Redesigning a minibinder against an EthD domain-containing protein

The starting design is a 71-residue minibinder that lays its first and third helices against a helical surface of an EthD domain-containing protein from leotiomyceta.

Target sequence: MIRLGIYVKRHPSLTSEEFHERWSKVHGVLVKGWLAEKGIYRYTQYHTPPEMTSQTLGIHDGAGILDFDGHAEVTVPNIDVLKKLVEDNFFSEFAKPDEAALVDLSSVMRTIGYEEIHIDQGKVIEI

Starting binder sequence: NNEEARRRAQRLLEEIFELIRKFRRYIKRLLKDPDAAKDPKGRKQIKFARRAIRELKEEAIEIAREMRKAQ

Along helix 1, binder R8, R11 and E15 form salt bridges with a charged patch made of target E17, E18, E21 and R22. Farther along, binder I16, L19, F23 and Y26 cover a more hydrophobic stretch that includes target V26, L30, F90 and F94. Helix 3 meets target K25, V29, W34, E37 and D88. All structures and binding effects described here come from computation, and none has been measured.

1. What happens with Q45->K, where the binder's helix 3 glutamine hydrogen-bonds to target D88? Result: The mutation is predicted to be neutral, and the starting sequence remains the working design. Lysine only grazes target D88 and N89, which suggests that the lost hydrogen bond contributes little.

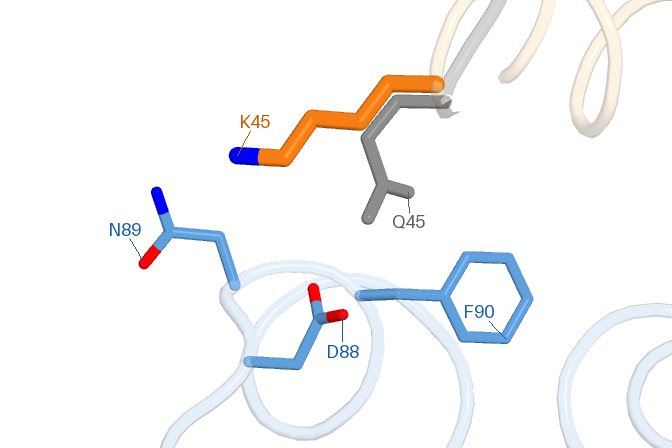
Q45->K beside target D88, N89 and F90, with the old side chain in gray, the new one in orange and target residues in blue. These views use one predicted model apiece and draw its polar contacts as dashes; the text counts only contacts that most of the models share.

2. Binder R8, in helix 1, lies against target E17, E18 and E21 and forms salt bridges with E17 and E21. What does R8->I do? Result: Predicted binding is much stronger, and this variant becomes the working design. Isoleucine touches the same glutamates without pairing charges. It may cover their methylene groups while giving up less freedom than a flexible arginine, whose exposed salt bridges must compete with water.

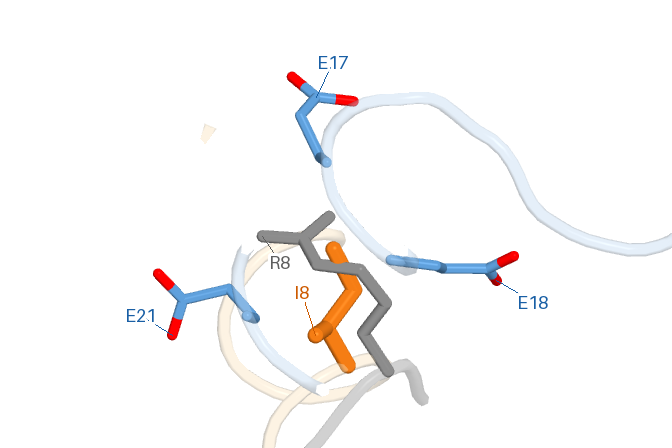
R8->I with target E17, E18 and E21.

3. How does the charge reversal E15->R fare, given that this helix 1 glutamate forms a salt bridge with target R22? Result: It is computed to be unfavorable and is dropped. The new arginine pairs with target D98 but also sits close to target R22, and binder L19 loses contact with target L30. Repulsion from R22 probably outweighs the new salt bridge.

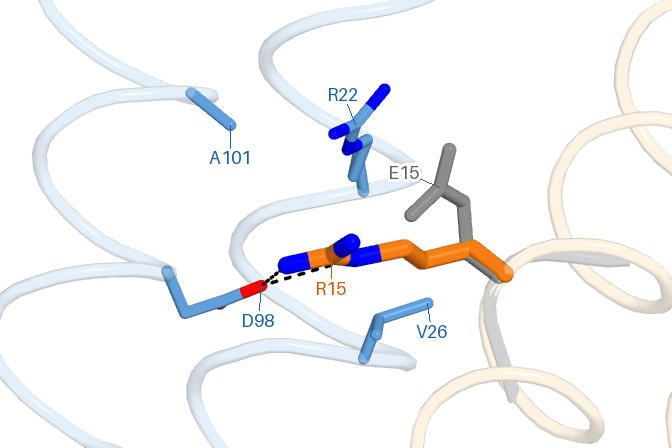
E15->R among target R22, V26, D98 and A101.

4. Binder L12, in helix 1, nestles among target E21, R22, K25 and V26. What follows from L12->H? Result: The modelled interface deteriorates sharply, so leucine stays. Histidine merely brushes target K25, while binder I16 loses target V26 and binder K22 loses its hydrogen bond to target E93. A flat, polar ring seems to fit this site poorly enough to disturb the helix beyond it.

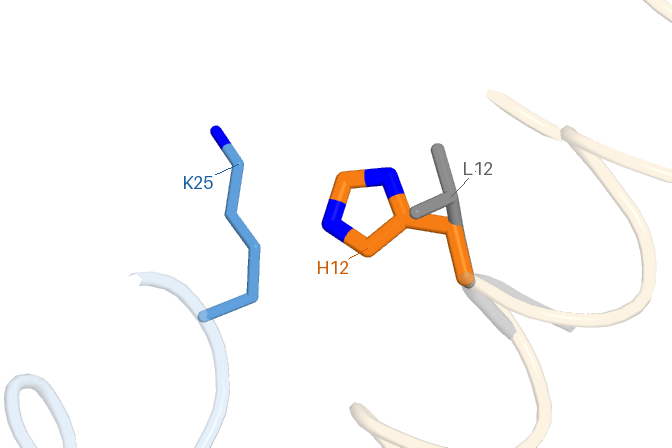
L12->H near target K25, with the old binder superimposed on the new pose.

5. What is the effect of F23->Y, which adds a hydroxyl to the helix 1 ring resting against target L30, F90 and F94? Result: The predicted effect is strongly negative, and phenylalanine is retained. Tyrosine keeps the same neighbors, although binder L19 loses target L30. The likely cost is burying a polar group among side chains that cannot hydrogen-bond to it.

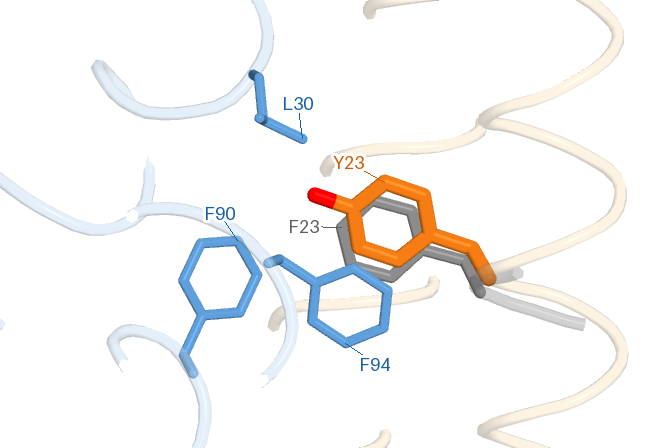
F23->Y with target L30, F90 and F94.

6. Binder I16, in helix 1, contacts target V26, while Q45 now only skims target N89. What do I16->L and Q45->R do together? Result: The modelled interface improves, and both mutations enter the working design. Leucine keeps the V26 contact, arginine settles against N89, and binder E15 also reaches V26. Binder R11 loses its salt bridge to target E18, and binder L56 loses target V29. Better packing may explain the gain, but neither mutation can be credited alone.

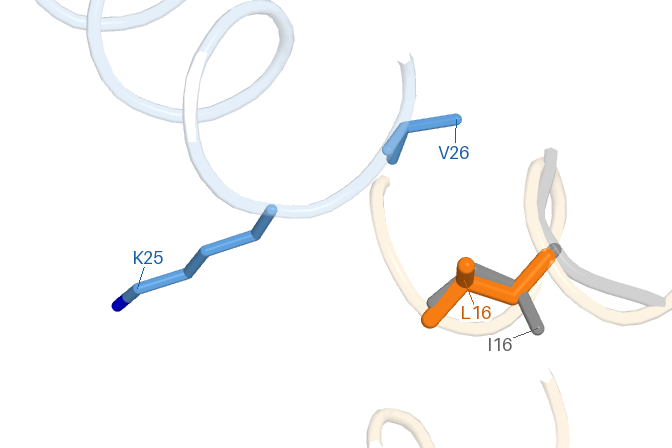
I16->L beside target K25 and V26.

7. What comes of E59->I, at a helix 3 position lying against target K25 and V29? Result: Predicted binding is much weaker, so glutamate stays. Isoleucine touches only K25, and helix 1 loses contacts with target E18, V26 and E93, although binder R45 gains salt bridges. Glutamate's reach and negative charge may suit the neighborhood of K25, even without a modelled salt bridge.

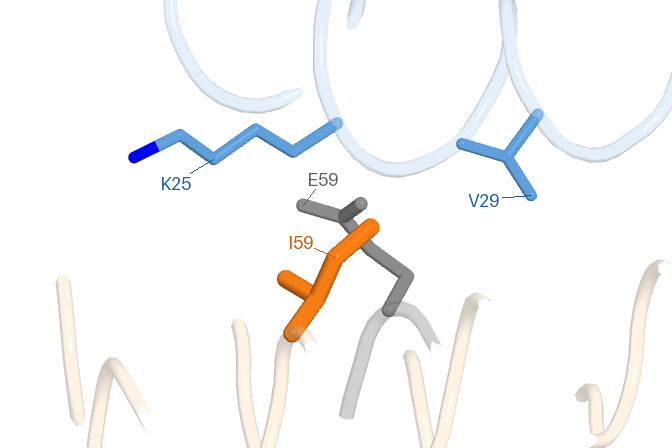
E59->I with target K25 and V29.

8. Binder R29, in helix 1, forms a salt bridge with target E93, and binder R45 leans on target N89. How does a variant with R29->K and R45->L compare? Result: It is predicted to be highly deleterious, and neither mutation is kept. Lysine makes no lasting target contact, and leucine only grazes target D88. The shorter lysine may be unable to hold E93, though the two effects cannot be separated.

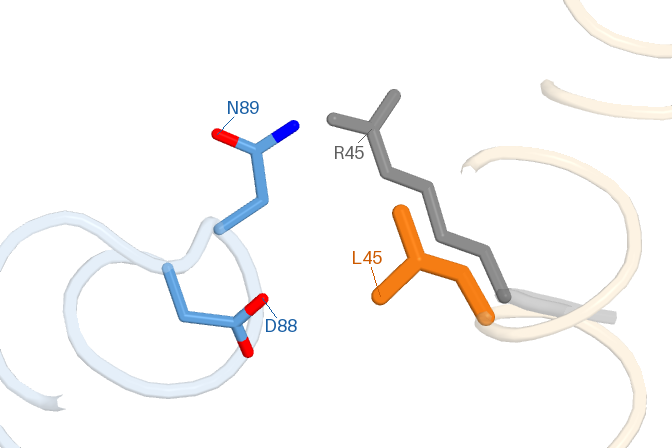
R45->L near target D88 and N89.

9. What does Y26->K change, where the helix 1 tyrosine rests on target E93 and F94? Result: Predicted binding is about the same, and the working design keeps tyrosine. Lysine gives up F94 but forms a salt bridge with E93, plausibly exchanging one interaction for another of similar value.

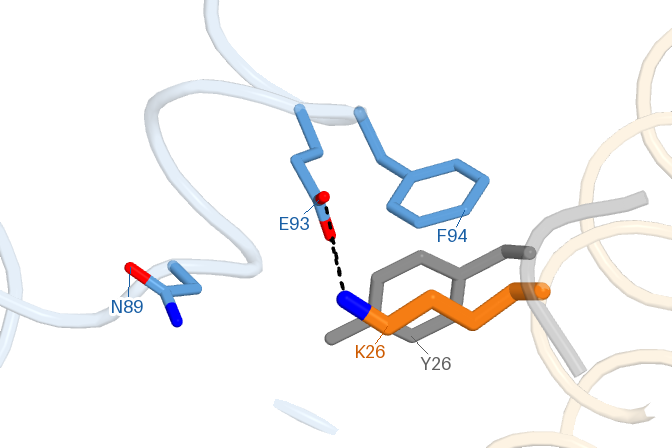
Y26->K with target N89, E93 and F94.

10. Binder K44, in helix 3, makes only glancing contact with target E37. What happens with K44->R? Result: The mutation is predicted to be neutral and is not adopted. Arginine finds no stable partner on the target, so there appears to be little to gain or lose.

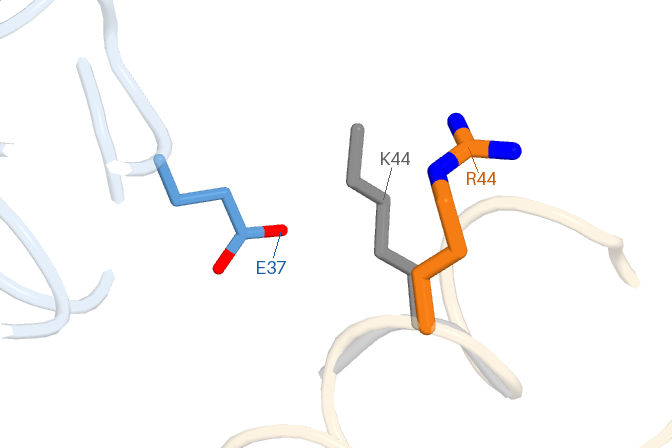
K44->R near target E37.

11. Binder L16 touches target V26, and binder E59 touches target K25 and V29. What is the effect of combining L16->A with E59->K? Result: The pair is computed to be very unfavorable and is set aside. Alanine falls short of V26, while lysine keeps both neighbors but brings a positive charge toward target K25. Lost packing, the reversed charge or both could be responsible.

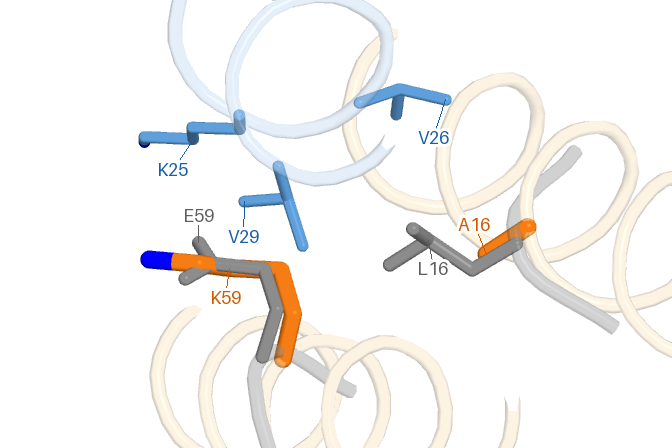
E59->K and L16->A with target K25, V26 and V29.

12. How does E59->V fare, putting a small branched side chain in place of the glutamate beside target K25 and V29? Result: The modelled interface deteriorates greatly, and E59 remains. Valine keeps V29 but loses K25, and helix 1 loses contacts with target E18 and E93. Every replacement tried here removes the negative charge, which supports the inference that an acid suits this site.

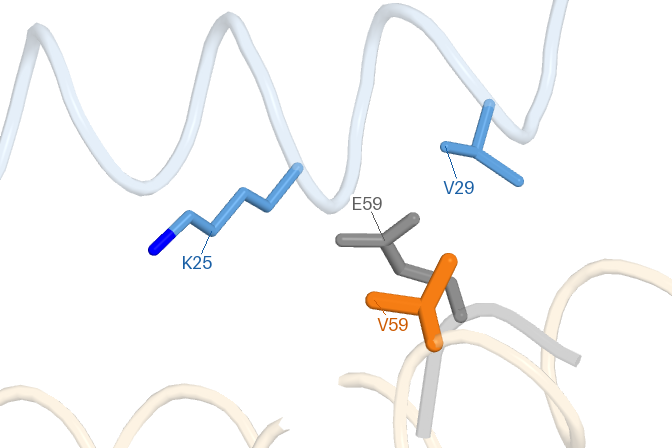
E59->V beside target K25 and V29.

13. Binder F23 sits against target L30, F90 and F94, and binder R45 against target N89. What do F23->V and R45->L do together? Result: Predicted binding is far weaker, and both are discarded. Valine reaches only F94, while leucine contacts N89 and F90. An underfilled hydrophobic site is a likely cause, but R45->L also appears in variant 8 and may share the blame.

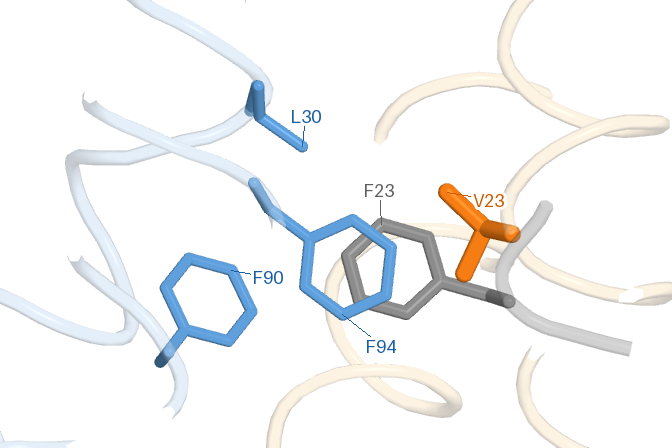
F23->V with target L30, F90 and F94.

14. What follows from F48->I, where the helix 3 ring lies over target G33, W34 and E37? Result: The mutation is predicted to be beneficial and joins the working design. Isoleucine keeps W34 and E37 and adds target F90. Binder K44 now hydrogen-bonds to the backbone of E37, binder K47 forms a salt bridge with its side chain, and binder R51 covers G33, while binder R45 loosens from target N89. The smaller side chain may let helix 3 sit more snugly.

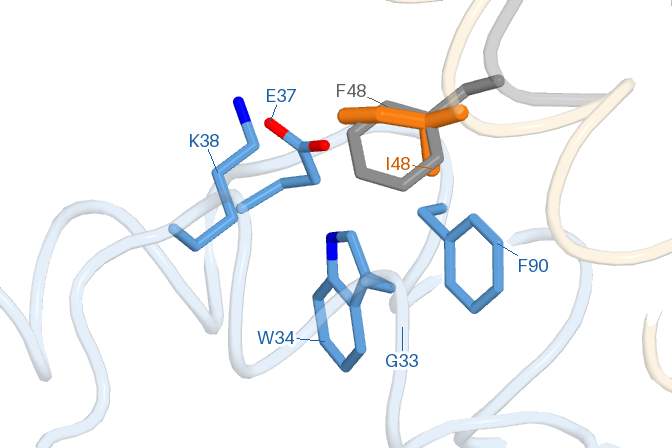
F48->I among target G33, W34, E37, K38 and F90.

15. In helix 3, binder R45 now just brushes target N89, and A49 has no regular target contact. What comes of R45->Q with A49->S? Result: The modelled interface is about as good as before, and the working design is unchanged. Glutamine regains the hydrogen bond to target D88, and serine stays out of contact. Binder K44 and K47 lose their links to target E37, so gains and losses may cancel.

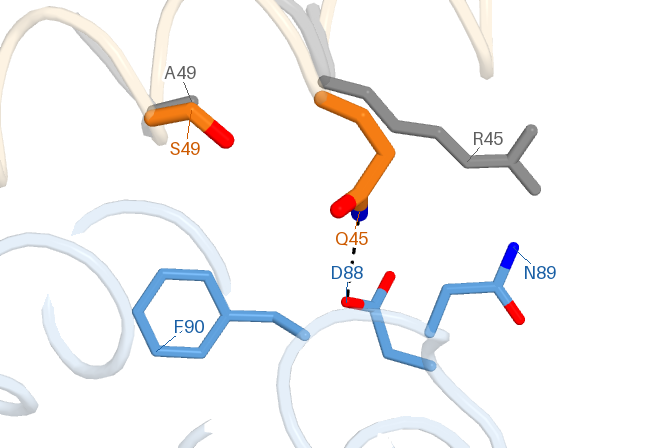
R45->Q and A49->S with target D88, N89 and F90.

16. Binder K22, in helix 1, hydrogen-bonds to the backbone of target E93 and lies along target F94. What does K22->R do? Result: The predicted effect is neutral, so lysine stays. Arginine makes the same contacts, suggesting that either long, positive side chain can serve.

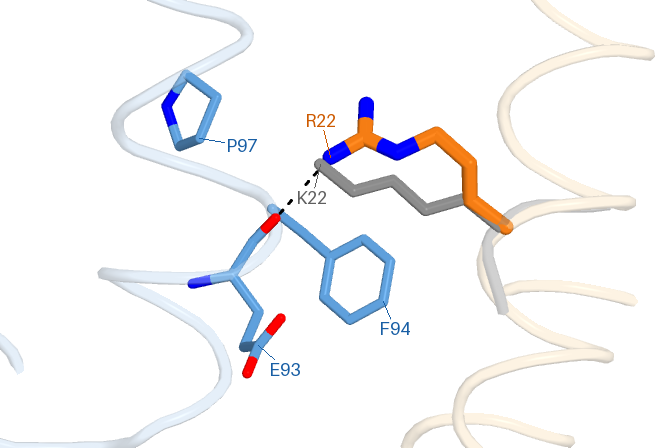
K22->R beside target E93, F94 and P97.

The best design overall is variant 14, which carries R8->I, I16->L, Q45->R and F48->I. Its predicted binding is much stronger than that of the starting design, and its interface is modelled with confidence.

Final binder sequence: NNEEARRIAQRLLEELFELIRKFRRYIKRLLKDPDAAKDPKGRKRIKIARRAIRELKEEAIEIAREMRKAQ

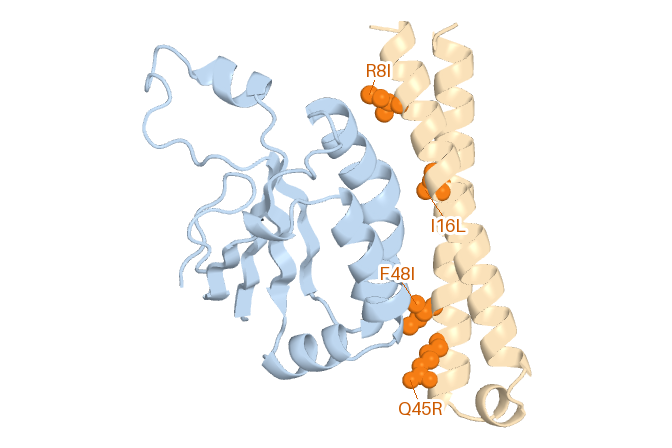
The final complex, with the target in pale blue, the binder in pale orange and side chains that differ from the start as orange spheres.

What does this target want from a binder? The predictions favor a hydrophobic stripe along helix 1, with isoleucine at 8, leucine at 12 and phenylalanine at 23 against target L30, F90 and F94. Position 8 shows that a nonpolar side chain can be preferred even beside acidic target residues. On helix 3, the predictions favor isoleucine over phenylalanine at 48, next to target W34 and F90. Leucine at 16 and arginine at 45 are supported only as a pair, and the latter appears replaceable by glutamine.

Around this core, the favored design places glutamates at 15 and 59, facing target R22 and K25, and basic residues near target E37 and E93. Binder positions 22, 26 and 44 tolerate the basic replacements tried. The predictions argue against polar rings at 12 or 23, a positive charge at 15 and branched hydrophobic residues at 59. Less certainly, because these mutations come in pairs, they also disfavor small side chains at 16 or 23, lysine at 29 or 59, and leucine at 45.